# Fitting an antibody to a TetR-type domain

An arginine juts from a helix near the start of the target, with more positive charges to one side and a hydrophobic patch to the other. It belongs to an HTH tetR-type domain-containing protein from Flavobacteriales, and the binder facing it is an antibody Fv.

Target sequence: MNKTKRRIILSAINLYNKRGFTNVLNQDVAKESEISLSNFNYHFPAKKDLILAVCAYLSQELEIRISRDKLFSGNFIGLEITKIFLEFERDFKFFYLDTFNIVNCYPALKLEMIRQVNNAVEMIKNLNFMSIGKGYLKPESVDNPGLYDNVAHQIWMQSFFWYAQSDFRNLNDSAIIKKGLESSYAIIYPYLTELGIEKYKEYLKNIK

Starting design: VH: EVQLVQSGAEVKKPGASVKVSCKASGYTIANKETYWVRQAPGQGLEWIGEIWARFGLINFNEKFKSRATLTVDTSTSTAYLELSSLRSEDTAVYYCARGYGSRYWGQGTLVTVSS VL: DIQMTQSPSSLSASVGDRVTITCKASQNVDNDLAWFQQKPGKAPKGLIRSASELNSGVPSRFSGSGSGTDFTLTISSLQPEDFATYYCQQHYTDTSTFGQGTKVEIK

Structure prediction before any mutation:
Amino acid sequence: MNKTKRRIILSAINLYNKRGFTNVLNQDVAKESEISLSNFNYHFPAKKDLILAVCAYLSQELEIRISRDKLFSGNFIGLEITKIFLEFERDFKFFYLDTFNIVNCYPALKLEMIRQVNNAVEMIKNLNFMSIGKGYLKPESVDNPGLYDNVAHQIWMQSFFWYAQSDFRNLNDSAIIKKGLESSYAIIYPYLTELGIEKYKEYLKNIK
Amino acid sequence: EVQLVQSGAEVKKPGASVKVSCKASGYTIANKETYWVRQAPGQGLEWIGEIWARFGLINFNEKFKSRATLTVDTSTSTAYLELSSLRSEDTAVYYCARGYGSRYWGQGTLVTVSS
Amino acid sequence: DIQMTQSPSSLSASVGDRVTITCKASQNVDNDLAWFQQKPGKAPKGLIRSASELNSGVPSRFSGSGSGTDFTLTISSLQPEDFATYYCQQHYTDTSTFGQGTKVEIK
């Protein structure tokens, strides 16, 4: 991606975060990028081209953050994936405040969103499975097969919507991320071993 | 109005490091790219690198990548260039600039490297 | 890295002359090229972005053209204050580069 396209994309993200997606025209983005609307249209000829490129940037950035984090290291704590998601939502809040409007208007974005959700849920499932092996999580009860798949799905739902529901309810707290992690902890708490509780509480104490 | 004010001239010995500051006013420094450019006496402009702090985006001229560090302190609205393992050919005026095709430049910081 | 080559390296011209400076990129840079003016003892000043778009406050006698690999800065009627060195810069890739500069001297 050339520098001018990247500047336009990043300028759009700044404006979307500041004003909301629906309150930003492409001409506002051109002005913020310090280029003419004609030059903007050279890079993004169709109305959809900008939001498609913005969402592609978001997908790539999330993958980069996950790969840079030592989430799957020998010292991993499952809450780290929730932290990564919440920090990402903080940085790109326009998308999470307006997700369904954005993805339902553009079929390619809807397909990419489905793929991203499936990948996130599978990642949480894998972290829960690894947590059993580390002795943090109890083996799944034979009385409730598939429980941990459902727990992983609930962790994803909580992580994905936490920032949006906090903002919608005007609960903009400096501790939004820590409160979201505490909520995710509450989902997994009944299934933690004594060692798991100790490790998860230690992790939460180190979060500001 | 947009303004970039740089730290004062520096004299360094070979092998030392220098840290040049660039204080921005009239805009939020994290929301725009900060470019670093240098000009050796009698020579042309040489791009060192860029930082866009909001997105963690940092790019370097390969010539400087192993010796240069770019940071931004958003609380003081100040960008920094640190260049280590200085050599006599690093003697130059160092400029910071804001954004694409920059209309806004710092006044320059002369760094002299001599034994 | 993309090498930027300016021509000529220097020129002399009279007030009122049309001056043309060229910049050639070693590979395609689309329209991601800027032109700068630098007067002696001063910081550079951006004149043109995106190959042809004048920055605010730049006199209309300055114009830019080109795309891909070949770019031109034109001063339609040279003024005494246009005595300066002019640089092109590509910013198409993550590693931006300047041309070597063109010194414009008033006869």
């Amino acid at each position: 991606m050339n520098k001018t396209k990247r500047r336009i994309i990043l300028s759009a993200i700044n404006l979307y975060n500041k004003r909301g997606f629906t309150n930003v025209l492409n001409q506002d983005v051109a002005k913020e990028s310090e280029i003419s609307l004609s030059n903007f249209n050279y890079h993004f000829p169709a109305k959809k081209d900008l939001i498609l490129a913005v969402c592609a940037y978001l997908s790539q950035e999330l993958e980069i953050r996950i790969s840079r984090d030592k989430l799957f290291s020998g010292n991993f704590i499952g809450l780290e994936i929730t932290k990564i998601f919440l920090e990402f939502e903080r940085d790109f809040k326009f998308f999470y405040l307006d997700t369904f409007n954005i993805v339902n208007c553009y079929p390619a974005l809807k397909l990419e969103m489905i793929r991203q959700v499936n990948n996130a849920v599978e990642m949480i499932k894998n972290l829960n499975f690894m947590s059993i092996g580390k002795g943090y999580l109890k083996p799944e009860s034979v009385d409730n097969p598939g429980l941990y798949d459902n727990v992983a799905h609930q962790i994803w739902m909580q992580s994905f919507f936490w920032y949006a529901q906090s903002d919608f309810r005007n609960l903009n707290d400096s501790a939004i991320i820590k409160k979201g992690l505490e909520s995710s902890y509450a989902i997994i708490y009944p299934y933690l071993t004594e060692l798991g509780i100790e490790k998860y509480k230690e992790y939460l104490k180190n979060i500001k | 109005e947009v303004q970039l004010v740089q730290s004062g001239a520096e004299v360094k010995k070979p092998g030392a490091s220098v840290k040049v500051s660039c204080k921005a006013s009239g805009y939020t420094i994290a929301n725009k790219e900060t470019y670093w450019v240098r000009q050796a006496p009698g020579q042309g402009l040489e791009w060192i690198g860029e930082i866009w702090a909001r997105f963690g985006l940092i790019n370097f001229n390969e010539k400087f990548k192993s010796r240069a560090t770019l940071t931004v302190d958003t609380s003081t609205s100040t960008a920094y260039l640190e260049l280590s393992s200085l050599r006599s050919e690093d003697t130059a005026v160092y400029y910071c600039a804001r954004g694409y095709g920059s209309r806004y430049w710092g006044q320059g910081t002369l760094v002299t490297v001599s034994s | 890295d993309i090498q930027m080559t300016q021509s000529p390296s220097s020129l002399s011209a009279s007030v009122g002359d049309r001056v043309t400076i060229t910049c050639k990129a070693s590979q395609n840079v689309d329209n991601d090229l800027a032109w700068f003016q630098q007067k002696p003892g001063k910081a550079p000043k951006g004149l043109i972005r995106s190959a042809s778009e004048l920055n605010s406050g730049v006199p209309s006698r300055f114009s830019g053209s080109g795309s891909g690999t070949d770019f031109t800065l034109t001063i339609s009627s040279l003024q005494p204050e246009d005595f300066a060195t002019y640089y092109c810069q590509q910013h198409y890739t993550d590693t931006s580069t300047f041309g070597q500069g063109t010194k414009v001297e008033i006869k």

That arginine is R7. Target residues appear without a prefix, while binder residues carry VH or VL and are numbered sequentially along each chain. Every structure here is predicted, and every effect reflects a computed interface score rather than a measurement. Each design is made from, and compared with, the best so far: the incumbent.

## The basic stretch and the hydrophobic patch

What does VL S96D, in CDR-L3, do? It is predicted to boost binding. The serine only grazes K3, whereas the aspartate forms a salt bridge with it. Giving that lysine another negative partner probably explains the gain, and this design becomes the incumbent.

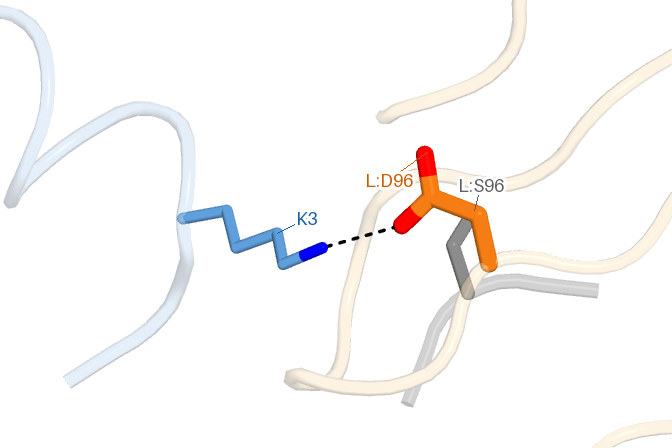
VL S96D beside K3, with the old side chain in gray, the new one in orange and the target in blue. Only one of the repeated predictions is pictured each time, with dashes for its possible hydrogen bonds; some don't hold up in repeat predictions, and the text doesn't count them.

How does VH F55S fare in CDR-H2? It is inferior by the score and is dropped. The phenylalanine lies against L10, I13, N14 and F92. Serine still touches L10 and hydrogen-bonds to N14, while VL H91 gains a hydrogen bond to R7. These polar contacts apparently cannot replace a ring covering a largely hydrophobic surface.

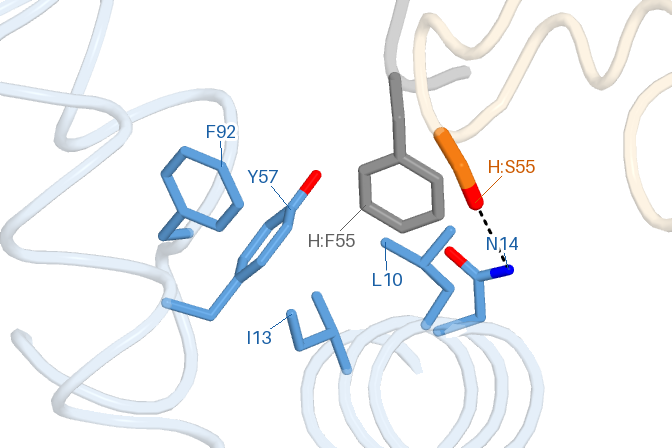
VH F55S with target L10, I13, N14, Y57 and F92.

## The CDR-H3 and CDR-H2 loops

What follows from VH S102L, in CDR-H3? The edit is expected to enhance affinity, and it joins the incumbent. Neither serine nor leucine makes lasting contact with the target, but nearby VH Y100 now rests against T4 and E34. The effect may be indirect, with leucine helping to position the loop.

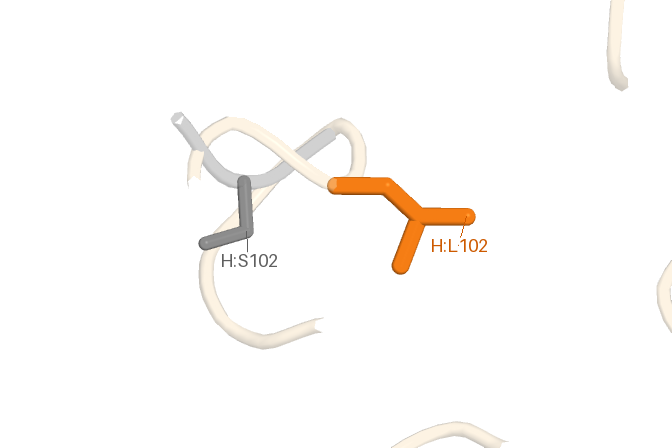
VH S102L, with no target residue near enough to be drawn.

Suppose CDR-H2 takes VH E50S and VH F55L together: what then? The design is far inferior by the score and is discarded. In the incumbent, the glutamate forms salt bridges with K3 and R6, and the phenylalanine covers the hydrophobic patch. The variant cannot be placed reliably on the target, so its contacts are unknown. Losing either the charge or the ring could contribute.

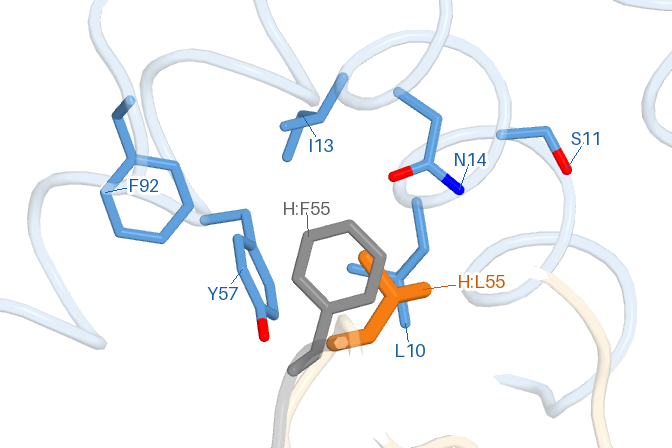
VH F55L, laid onto the earlier design's pose, with target L10, I13, N14 and F92 among the residues drawn.

## The edges of the site

What happens when VH N31R puts a positive charge in CDR-H1? Predicted binding is about the same, so the incumbent stays. A backbone hydrogen bond to N14 persists. The arginine forms a salt bridge with E32 but also approaches the positive K18, and attraction and repulsion may cancel.

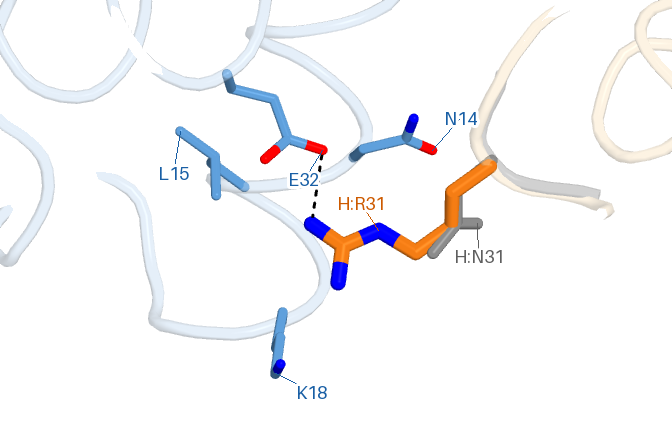
VH N31R with target N14, L15, K18 and E32.

And VL Y92N, in CDR-L3? It is roughly level by the score and is not kept. The ring's contact with N2 disappears, while VL D30 picks up a hydrogen bond to that residue. The hydrogen bond to K3 survives, as it joins two backbones and needs no particular side chain.

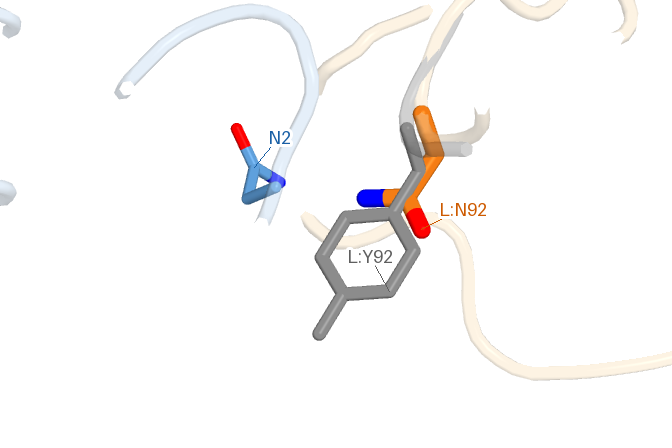
VL Y92N beside target N2.

What comes of pairing VH N31D in CDR-H1 with VL H91Y in CDR-L3? This design is superior by the score, and both edits pass into the incumbent. The aspartate trades the backbone hydrogen bond to N14 for a salt bridge with K18. The tyrosine, like the histidine before it, only brushes K3 and T4. The new charge pair is the more visible explanation, but neither edit is tested alone.

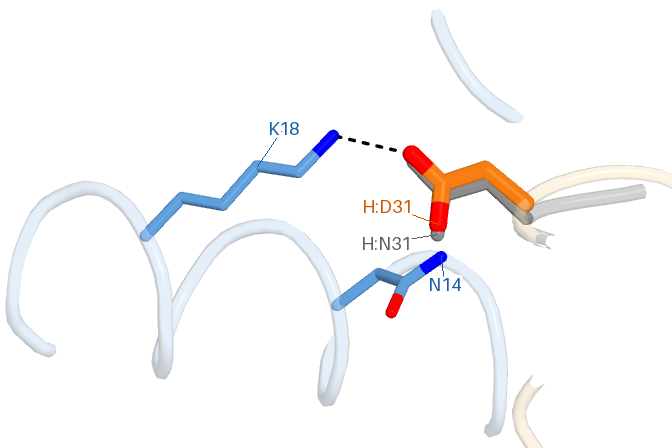
VH N31D with target N14 and K18.

Where does VH D31N lead when combined with VH R54K in CDR-H2? The pair is predicted to diminish binding and is set aside. The asparagine loses the K18 salt bridge and hardly reaches N14. The lysine lies against N14 and hydrogen-bonds to it, where arginine makes only glancing contact. Hydrogen bonds also appear from VH Y35 to R7 and from VL R49 to the E34 backbone. The lost salt bridge may outweigh all these, though the lysine could carry its own cost.

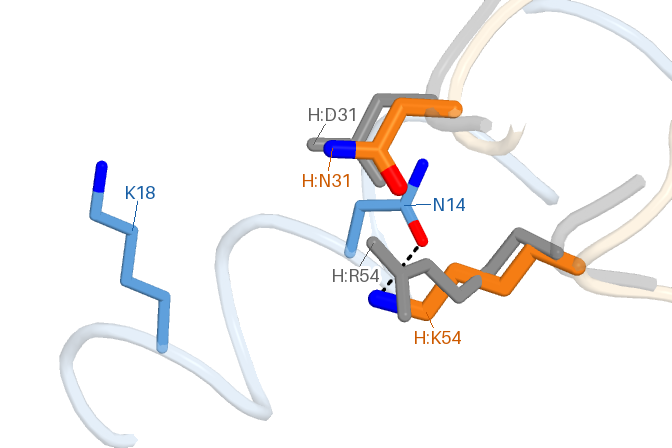
VH D31N and VH R54K with target N14 and K18.

What does an acid bring to CDR-L3 through VL Y92D? Expected affinity is essentially unchanged, and the incumbent stands. Aspartate replaces the ring's packing against N2 with a hydrogen bond and preserves the backbone link to K3. With tyrosine, asparagine and aspartate faring alike, this position seems to work mainly through its backbone.

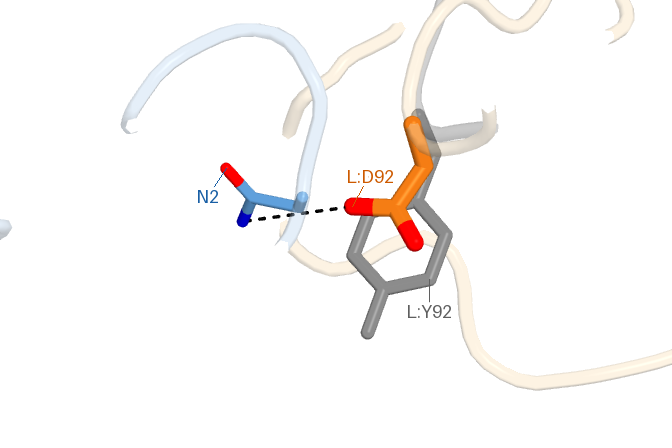
VL Y92D beside target N2.

## Around the target's charged residues

How does the interface respond to VH Y100K in CDR-H3 plus VL R49K in the framework? Together they are expected to reduce affinity, and neither is retained. The tyrosine spreads across T4, R7, E34 and I35 and hydrogen-bonds to N39. Its replacement keeps only the I35 contact and a backbone hydrogen bond to E34. The framework lysine hydrogen-bonds to the E34 backbone, whereas the incumbent's arginine just skims E34 and S36. Lost packing, a positive charge near R7 or the framework edit could each play a part.

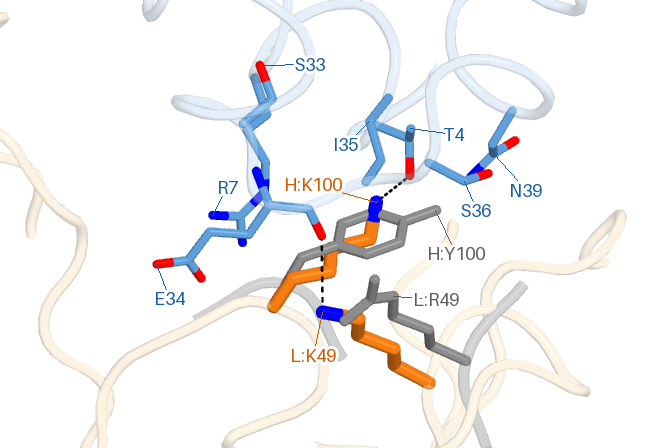
VH Y100K and VL R49K with target T4, R7, S33, E34, I35, S36 and N39.

What if VH D31N and VL D96S restore two starting residues? The result is inferior by the score, so both aspartates stay. The salt bridges to K18 and K3 give way to a backbone hydrogen bond to N14 and a faint touch on K3. Although VL R49 regains its hydrogen bond to the E34 backbone, the outcome fits a preference for acids opposite these lysines.

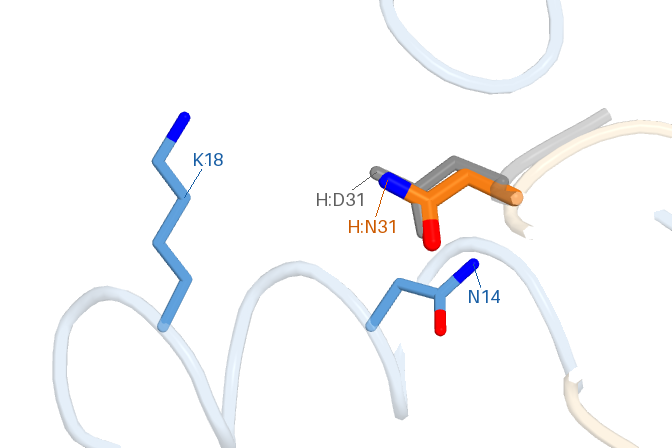
VH D31N with target N14 and K18.

What is the effect of VH E33G, in CDR-H1? It is predicted to diminish binding sharply and is rejected. The glutamate both lies along R7 and forms a salt bridge with it, while glycine makes no stable contact. A new hydrogen bond from VH Y35 to R7 does not make up the difference. This lone edit suggests that R7 needs a charged partner, although glycine may also loosen the loop.

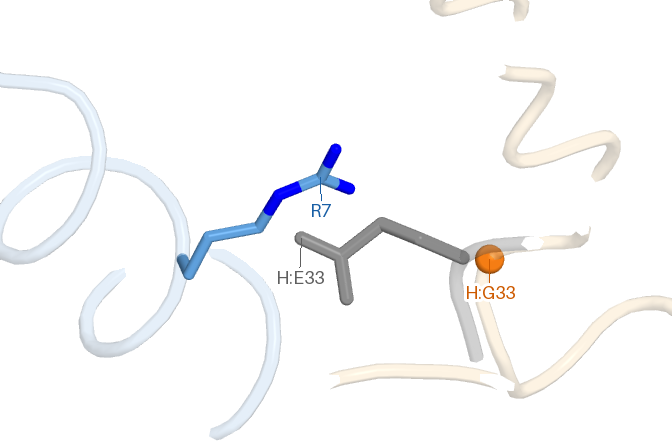
VH E33G beside target R7.

## The aromatic side chains

How do VH F55L and VH L57I, both hydrophobic swaps in CDR-H2, turn out? They are expected to reduce affinity greatly, and the incumbent holds. The new leucine reaches only L10, giving up the ring's contacts with I13, N14 and F92. The isoleucine sits against L10 instead of R6, and VH E50 loses its salt bridge to R6. Shape seems to matter as well as hydrophobicity, though the cost cannot be divided between the edits.

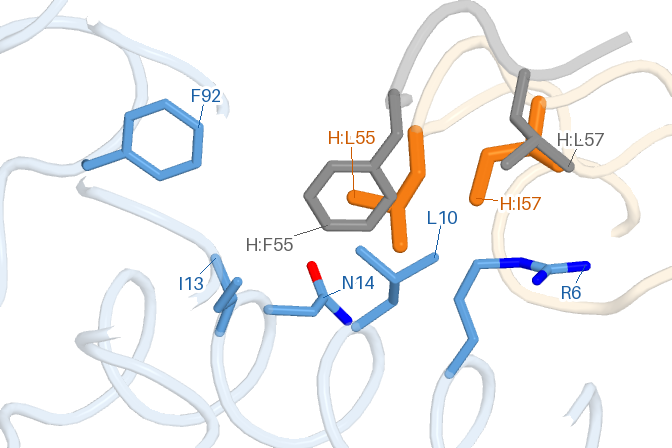
VH F55L and VH L57I with target R6, L10, I13, N14 and F92.

What about VH D31E in CDR-H1 with VH W52Y in CDR-H2? By the score this design is inferior, and it goes no further. The longer acid still pairs with K18 but comes close to the negative E32. Tyrosine keeps tryptophan's contact with L10 and hydrogen-bonds to N14, yet no longer lies against R7. Elsewhere, VH L57 leaves R6 and VL R49 bonds to the E34 backbone. Both charge repulsion and poorer packing against the arginines are plausible causes.

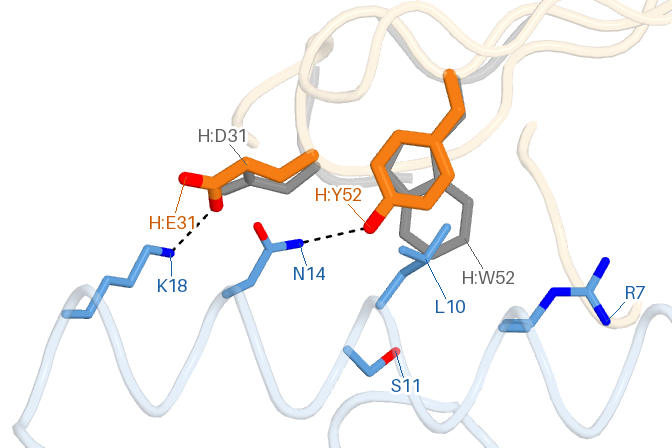
VH W52Y and VH D31E with target R7, L10, S11, N14 and K18.

And what does VH Y100E do in CDR-H3? Predicted binding hardly moves, so the tyrosine remains. Of the ring's broad contacts, glutamate preserves only the packing against I35, while VH Y35 gains a hydrogen bond to R7. The contacts do not readily explain so little change. A negative charge near R7 may compensate, and losing this ring need not be what hurt the design containing VH Y100K.

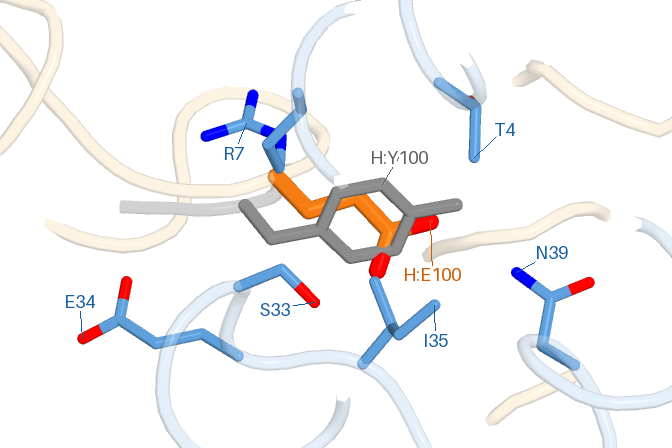
VH Y100E with target T4, R7, S33, E34, I35 and N39.

## The whole interface

The best design carries VH N31D, VH S102L, VL H91Y and VL S96D. It is far superior to the start by the score, and its interface is predicted with confidence.

Final design: VH: EVQLVQSGAEVKKPGASVKVSCKASGYTIADKETYWVRQAPGQGLEWIGEIWARFGLINFNEKFKSRATLTVDTSTSTAYLELSSLRSEDTAVYYCARGYGLRYWGQGTLVTVSS VL: DIQMTQSPSSLSASVGDRVTITCKASQNVDNDLAWFQQKPGKAPKGLIRSASELNSGVPSRFSGSGSGTDFTLTISSLQPEDFATYYCQQYYTDTDTFGQGTKVEIK

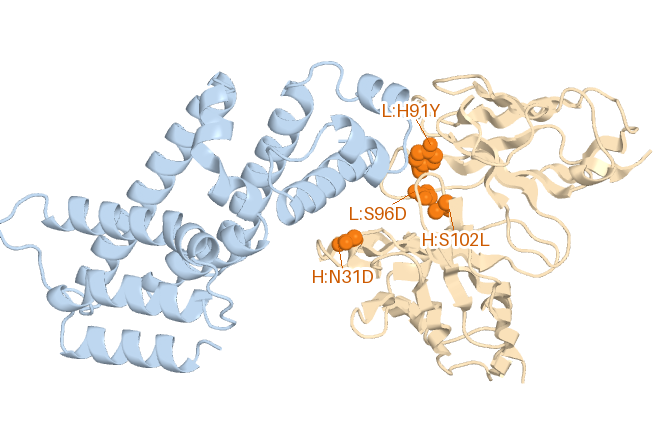
The final complex, with the target in pale blue, the binder in pale orange and the side chains that differ from the start as orange spheres.

What, then, does this target want? The predictions favor acids facing its positive residues: VH E33 at R7, VH E50 at K3 and R6, VL D96 at K3 and VH D31 at K18. Single edits support VH E33 and VL D96, while the other two rest on paired edits. Salt bridges from VL D94 to R6 and from VH R98 to E34 are also present but untested.

The predictions also favor aromatic rings, with VH F55 on the hydrophobic patch and, less certainly, VH W52 against R7 and L10. Leucine is preferred to serine at VH position 102 despite making no steady contact. There is room to vary VL Y92, and VH Y100 can give way to glutamate. What the predictions discourage is stripping acids from opposite the basic residues, or trading the CDR-H2 rings for smaller side chains, even ones that add a hydrogen bond.